# Mutating a minibinder against a plasmid stabilization protein

The target is a plasmid stabilization protein from Pseudomonadota.

Target sequence: MFELRWTNEAERDLESILAYYLDQGGSRVAEAVCARIMAHVGSLALFPERCRPGRVPGTKEYVIHRLPYIAVVEIGEESVSILNLIHSARRYPPG

Starting binder sequence: MKSATLEEVPAFALYVLYKVYRRKGYSREDAVEILEDFVDDLAKQFGWSPERKEELKEFLRSL

Modelled complex:
Amino acid sequence: MFELRWTNEAERDLESILAYYLDQGGSRVAEAVCARIMAHVGSLALFPERCRPGRVPGTKEYVIHRLPYIAVVEIGEESVSILNLIHSARRYPPG
Amino acid sequence: MKSATLEEVPAFALYVLYKVYRRKGYSREDAVEILEDFVDDLAKQFGWSPERKEELKEFLRSL
């Protein structure tokens, strides 16, 4: 229904997350994390209303269940743009 | 900015994970082999058709 879009920043965030888990627990851990992120973020193409109002005006946030990450998104008329994947304890926006 | 439909989300995620493996020093051949095994696991988890599973493996081989 909604088109998912990934910003370059969100792609780099995903890369950093997966690299971290690869270092910590090997390929199978990184793959399990990847599968969970993919399933939860992918669901926003069908159910964008699951997001909560974000810290930054104009954005929404979606907590990725059982991982310490939040997807920061912008919801348009026909698209959901993934702006960042942030650690749930991290200050956002930075600085 | 990359755009992905719901059907394209697995291919995007596999591509990102491929890049991560390559940057960590895995050869192309090793990265693709590991990810093909991951596609088998995903197909079982999500109930993908054999055709969908093979499509994603062909995508991996094209990298």
């Amino acid at each position: 229904m909604f088109e998912l879009r990934w910003t370059n920043e969100a792609e780099r965030d995903l890369e950093s997350i997966l690299a971290y888990y690869l270092d910590q627990g090997g390929s199978r851990v990184a793959e399990a994390v990847c599968a969970r992120i993919m399933a939860h973020v992918g669901s926003l193409a069908l159910f964008p209303e699951r997001c909560r109002p974000g810290r930054v005006p104009g954005t929404k946030e979606y907590v990725i269940h059982r991982l310490p990450y939040i997807a920061v998104v912008e919801i348009g008329e026909e698209s959901v743009s993934i702006l960042n994947l942030i650690h749930s304890a991290r200050r956002y926006p930075p600085g | 900015m990359k755009s992905a439909t719901l059907e394209e989300v697995p291919a995007f995620a596999l591509y990102v994970l491929y890049k991560v493996y390559r940057r960590k020093g895995y050869s192309r051949e090793d990265a693709v082999e590991i990810l093909e095994d991951f596609v088998d696991d995903l197909a079982k988890q999500f109930g993908w058709s054999p055709e969908r599973k093979e499509e994603l493996k062909e995508f991996l081989r094209s990298l």

All structures and binding outcomes here are computed, not measured.

## Candidate 1: D41T

In silico, D41T should leave affinity about where it is. Binder Asp41, on helix 2, forms a salt bridge with target Arg28 but also sits near the negatively charged target Glu31. Threonine gives up both the attraction and the repulsion, which may cancel out. The starting sequence remains the working design.

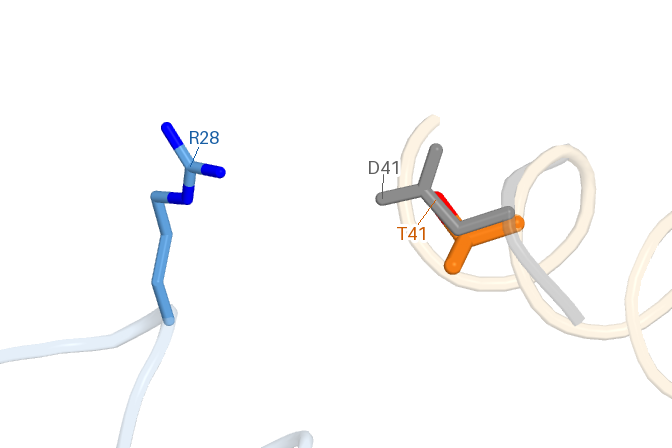
D41T beside target Arg28, with the old side chain gray, the new one orange and the target blue. Only one of the repeated predictions is pictured each time, with dashes for its possible hydrogen bonds; the text goes by what most predictions agree on, which may be fewer bonds.

## Candidate 2: F38L

The predicted verdict on F38L is inconsequential. Binder Phe38 lies against target Glu31, Cys34 and Ala35, whereas leucine reaches only Glu31. The ring's extra reach from helix 2 seems dispensable, and the mutation is not kept.

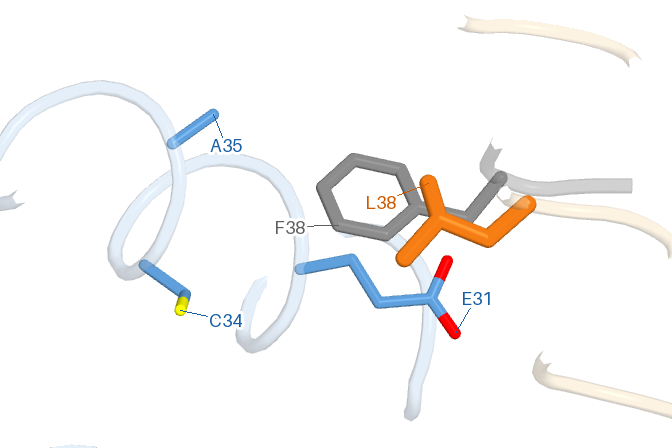
F38L with target Glu31, Cys34 and Ala35.

## Candidate 3: A4W

With A4W, the binder is expected to be on par with the working design. Binder position 4 pairs with target Leu4 through a backbone hydrogen bond between strands. Tryptophan preserves that bond but adds no steady packing of its own, so Ala4 stays.

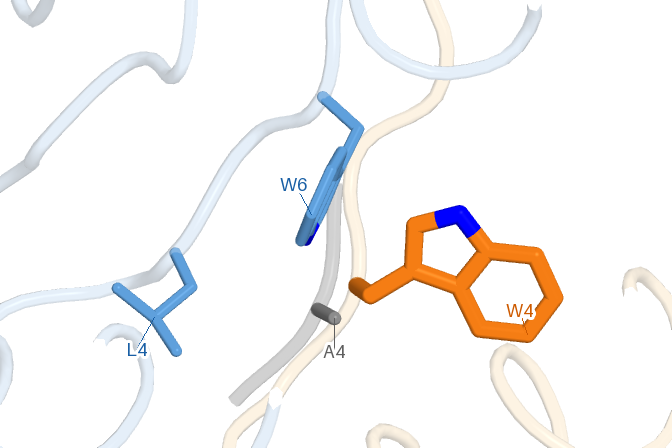
A4W with target Leu4 and Trp6.

## Candidate 4: D41Y

Basically, D41Y moves predicted binding nowhere. Like threonine, tyrosine drops the salt bridge to target Arg28 and finds no lasting replacement. Two neutral substitutions suggest that this position contributes little overall, and the working design is unchanged.

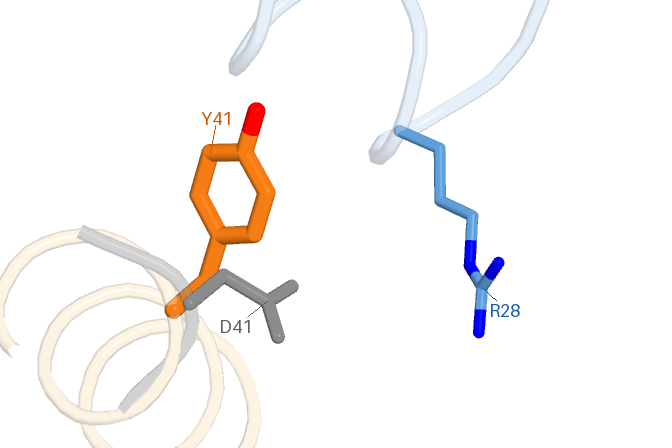
D41Y with target Arg28.

## Candidate 5: A13I+V16Y

Modelling suggests A13I+V16Y may make the binder less potent than the working design. On helix 1, Ile13 adds target Cys34 to alanine's contact with target Met38. Tyr16 retains valine's contacts with target Leu14 and Glu15 and hydrogen-bonds to target Glu11.

However, binder Phe12 and Lys19 both lose their hold on Glu11. Tyrosine may be displacing them, although neither mutation is tested alone. Both are dropped.

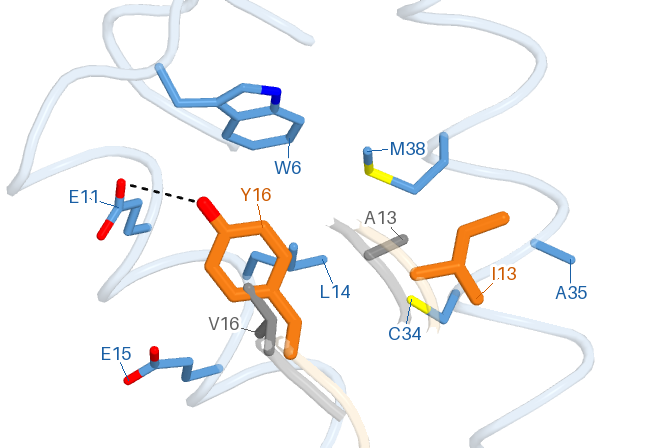
A13I+V16Y among target residues including Glu11, Leu14, Glu15, Cys34 and Met38.

## Candidate 6: L17K

The binder bearing L17K is predicted to stick far worse than the working design. Binder Leu17 nestles among target Leu18, Glu31 and Cys34, and with lysine the binder cannot be placed reliably at all. Burying a charge in this largely nonpolar spot probably costs more than nearby Glu31 can repay. Leu17 stays.

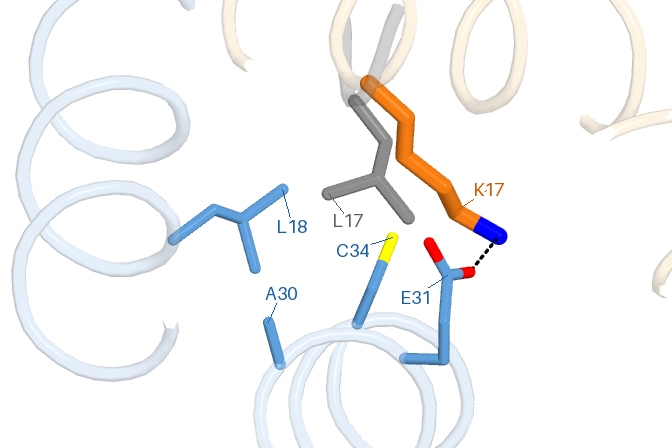
L17K with target Leu18, Ala30, Glu31 and Cys34.

## Candidate 7: A13M

In silico, A13M should raise affinity. Binder Ala13 touches only target Met38, while methionine also reaches Cys34 and Ala35 on the same target helix. Its long, flexible, nonpolar side chain plausibly fills space that alanine leaves empty.

Elsewhere, binder Phe12 picks up target Met38, and binder Met1 gains a backbone hydrogen bond to target Asn8, though a few other contacts lapse. A13M joins the working design.

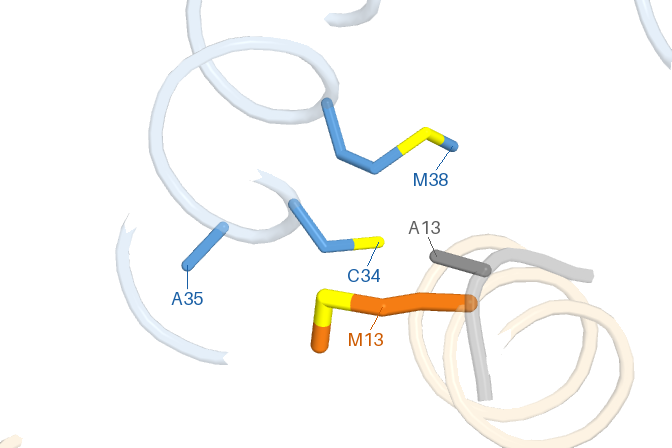
A13M with target Cys34, Ala35 and Met38.

## Candidate 8: R23K

For R23K, the computed effect is negligible. Lysine on binder helix 1 makes the same salt bridge to target Glu15 as arginine, so either positive side chain appears to serve. The working design keeps Arg23.

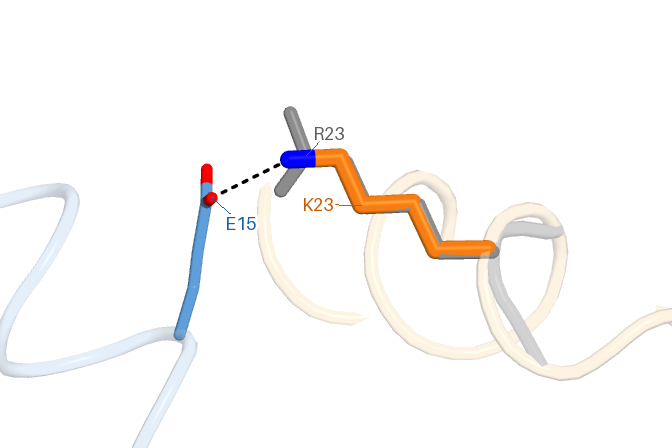
R23K with target Glu15.

## Candidate 9: V20H+I34Y

V20H+I34Y likely gives a far poorer binder, according to the prediction. Binder Val20 rests against target Glu15, Leu18 and Ala19, while binder Ile34 only grazes target Ser27 and Glu31. The variant has no dependable bound arrangement, so there are no new contacts to read. A larger, more polar histidine may suit valine's site badly, but Tyr34 could also be responsible. Neither is kept.

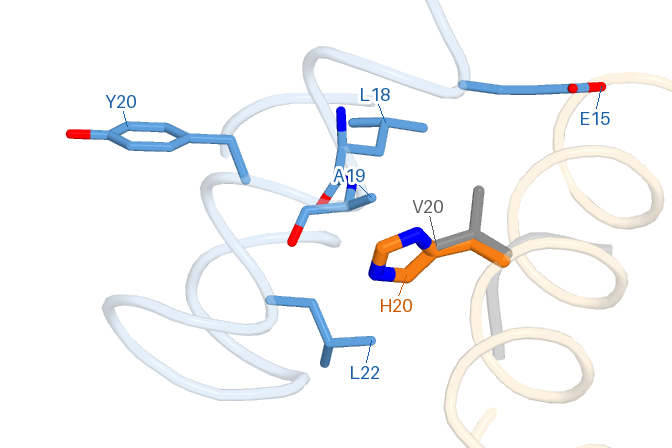
V20H, laid onto the earlier design's pose, with target Glu15, Leu18, Ala19, Tyr20 and Leu22.

## Candidate 10: V16P+R23K

Put simply, V16P+R23K pushes predicted binding sharply downward. Binder Pro16 still touches target Leu14, as valine does, but Lys23 now fails to hold target Glu15. Since R23K alone is neutral, proline is the likelier cause: it lacks a backbone amide hydrogen and could distort helix 1. The pair is discarded.

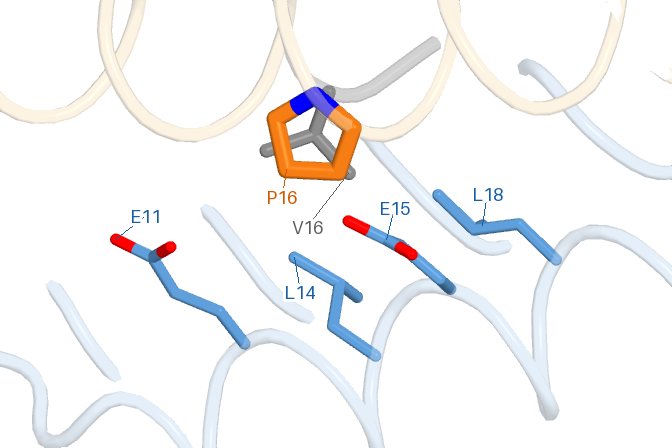
V16P with target Glu11, Leu14, Glu15 and Leu18.

## Candidate 11: V9A+F38K

V9A+F38K may render the binder less potent, going by the model. Shrinking binder Val9 to alanine nearly removes its contact with target Met38. Lys38 lies against target Glu31, as phenylalanine does, without forming a salt bridge. The binder's N-terminus also loses contacts with target Glu3, Arg5 and Asn8. Reduced packing is a reasonable explanation, but the blame cannot be divided, and neither mutation is kept.

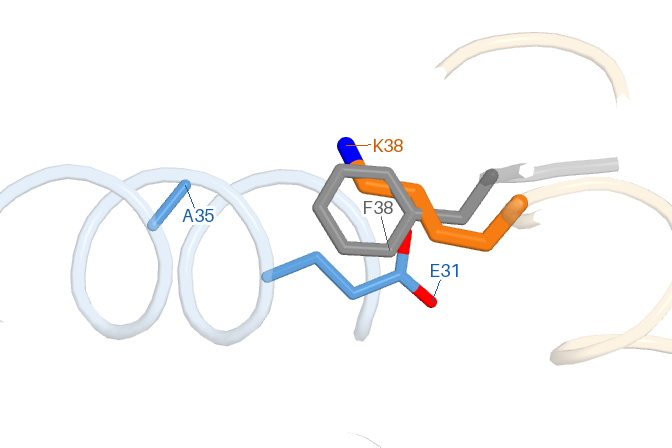
F38K with target Glu31 and Ala35.

## Candidate 12: A4F+A11F

The binder bearing A4F+A11F is predicted to stick better than the working design. Phe4 keeps the backbone bond to target Leu4 and adds side-chain packing against target Leu4 and Trp6, which tryptophan did not provide in candidate 3. Binder Lys2 also gains contact with target Glu11.

Binder position 11 has no steady target contact before or after. That makes Phe4 the more obvious contributor, though an indirect effect of Phe11 cannot be excluded. Both join A13M in the working design.

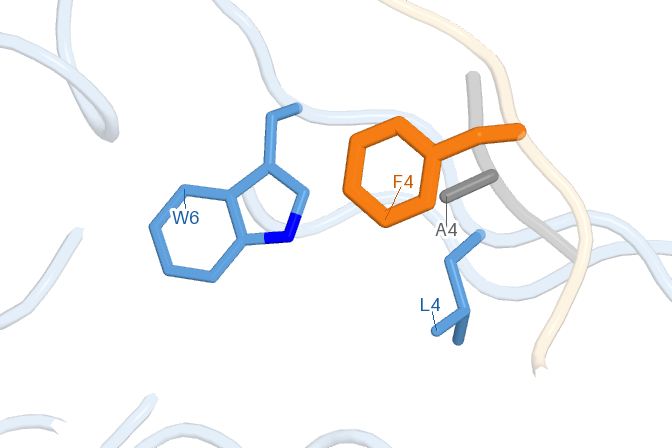
A4F with target Leu4 and Trp6.

## Candidate 13: L17Y+R23Y

In silico, L17Y+R23Y should lower affinity. Tyr17 keeps leucine's neighbors, target Leu18, Ala30, Glu31 and Cys34, and hydrogen-bonds to the Glu31 backbone. Tyr23 trades arginine's salt bridge for a glancing touch on target Glu15, and binder Phe4 loses its packing against target Leu4. The missing charge, extra bulk at position 17, or both could explain the decline. The pair is dropped.

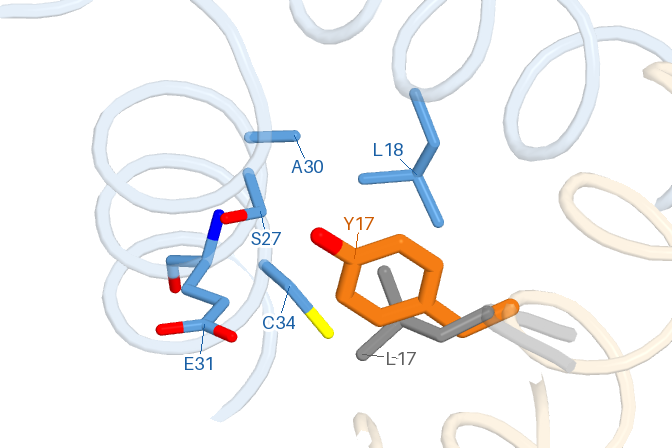
L17Y with target Leu18, Ser27, Ala30, Glu31 and Cys34.

## Candidate 14: T5N

The modelled verdict on T5N is no real change. Binder Thr5, in the loop before helix 1, leans on target Met1, while asparagine merely brushes target Phe2. This contact at the target's terminus seems to matter little. Thr5 stays.

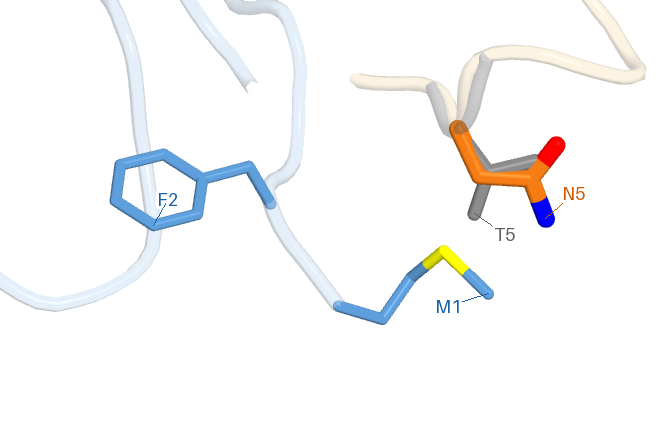
T5N with target Met1 and Phe2.

## Candidate 15: V20W

With V20W, the design is expected to be a far poorer binder. Tryptophan retains target Leu18 but swaps valine's contacts with target Glu15 and Ala19 for Leu22 and Ala30. Farther away, binder Lys2 loses its salt bridge to target Glu11. The large ring may shift how the whole binder sits, and it is not kept.

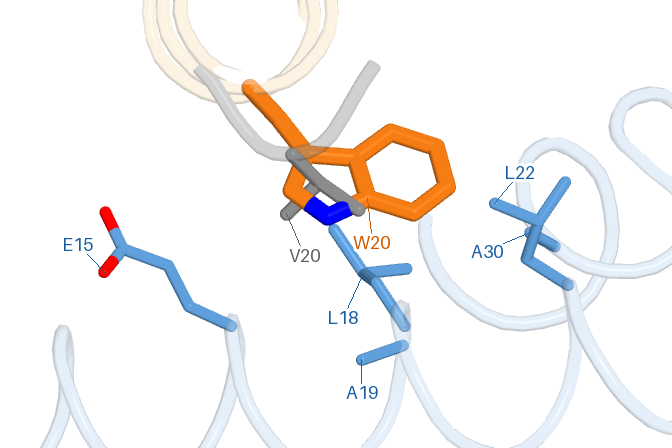
V20W with target Glu15, Leu18, Ala19, Leu22 and Ala30.

## Candidate 16: L17M+F38H

Basically, L17M+F38H sends computed binding steeply downward. Met17 touches the same target residues as leucine. His38 stays against target Glu31, adds a hydrogen bond to it and reaches target Arg28, while binder Tyr21 loses its bond to the backbone of target Ser27. These contacts do not explain so large a drop. The working design stands.

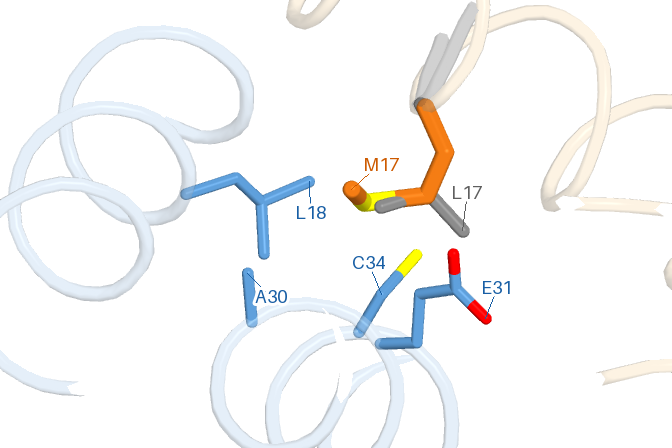
L17M with target Leu18, Ala30, Glu31 and Cys34.

## Candidate 17: L17Y+F38A

The prediction is that L17Y+F38A may leave the binder far less potent. Tyr17 keeps leucine's contacts and hydrogen-bonds to the backbone of target Ser27 and Glu31, and Ala38 still touches Glu31. Binder Val9, however, loses target Met38.

Both candidates containing Tyr17 fare worse despite added hydrogen bonds, hinting that leucine's shape matters more. Removing the Phe38 ring may also hurt, and neither mutation is kept.

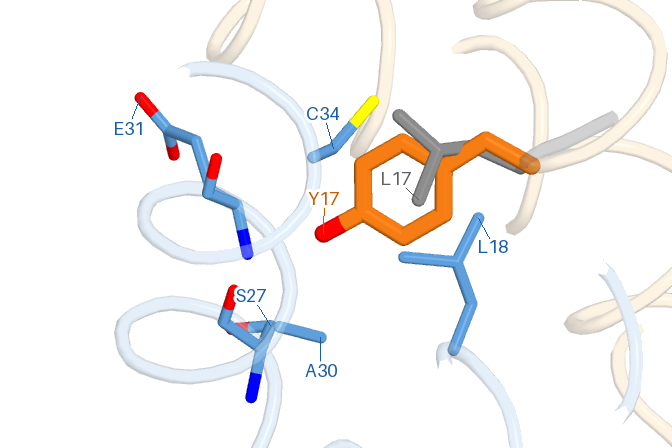
L17Y with target Leu18, Ser27, Ala30, Glu31 and Cys34.

## Candidate 18: V20Y

The binder bearing V20Y is modelled as sticking far worse than the working design. Tyrosine keeps target Leu18 and Ala19, trades Glu15 for Leu22, and hydrogen-bonds to the Ala19 backbone. Meanwhile, binder Lys2 and Phe12 lose packing against target Glu11. As with tryptophan, the site seems too tight for a ring, so Val20 stays.

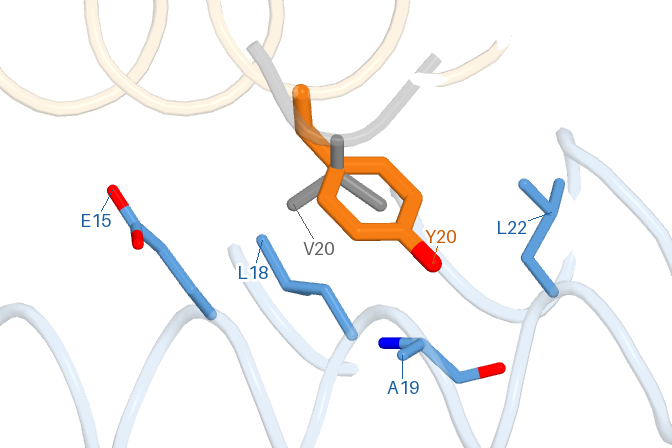
V20Y with target Glu15, Leu18, Ala19 and Leu22.

## The final design and what the target wants

The best design is candidate 12, carrying A4F+A11F+A13M. It is predicted to bind far better than the start, with a confidently modelled interface.

Final binder sequence: MKSFTLEEVPFFMLYVLYKVYRRKGYSREDAVEILEDFVDDLAKQFGWSPERKEELKEFLRSL

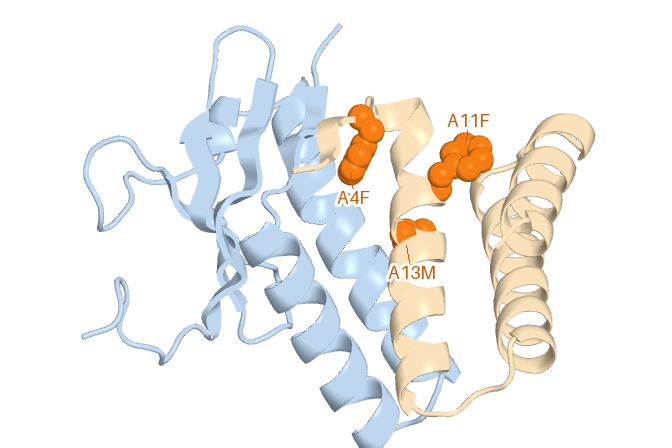
The final complex, with the target pale blue, the binder pale orange and the side chains changed by A4F+A11F+A13M as orange spheres.

The predictions favor a closely fitted nonpolar face on binder helix 1. Val9, Phe12 and Met13 gather around target Met38, and methionine at position 13 is the only gain traced to a single mutation. Binder Val16, Leu17 and Val20 continue that face across target Leu14, Leu18 and Cys34. Position 20 appears to need a small side chain, and every candidate replacing Leu17 fares worse, though only lysine is tested alone.

At the N-terminus, the favored design pairs its backbone with target Leu4 and Trp6 and lays Phe4 across them, an arrangement whose benefit is seen only alongside Phe11. It also retains positive side chains, Lys2, Lys19, Arg23 and Lys24, opposite target Glu11, Glu15 and Asp23. Lysine serves equally well at position 23.

Binder positions 5 and 41 tolerate the substitutions tried, and position 38 accepts leucine, while its lysine, histidine and alanine variants appear only in losing pairs. The predictions argue most strongly against a positive charge at position 17, aromatic bulk at position 20 and proline in the middle of helix 1.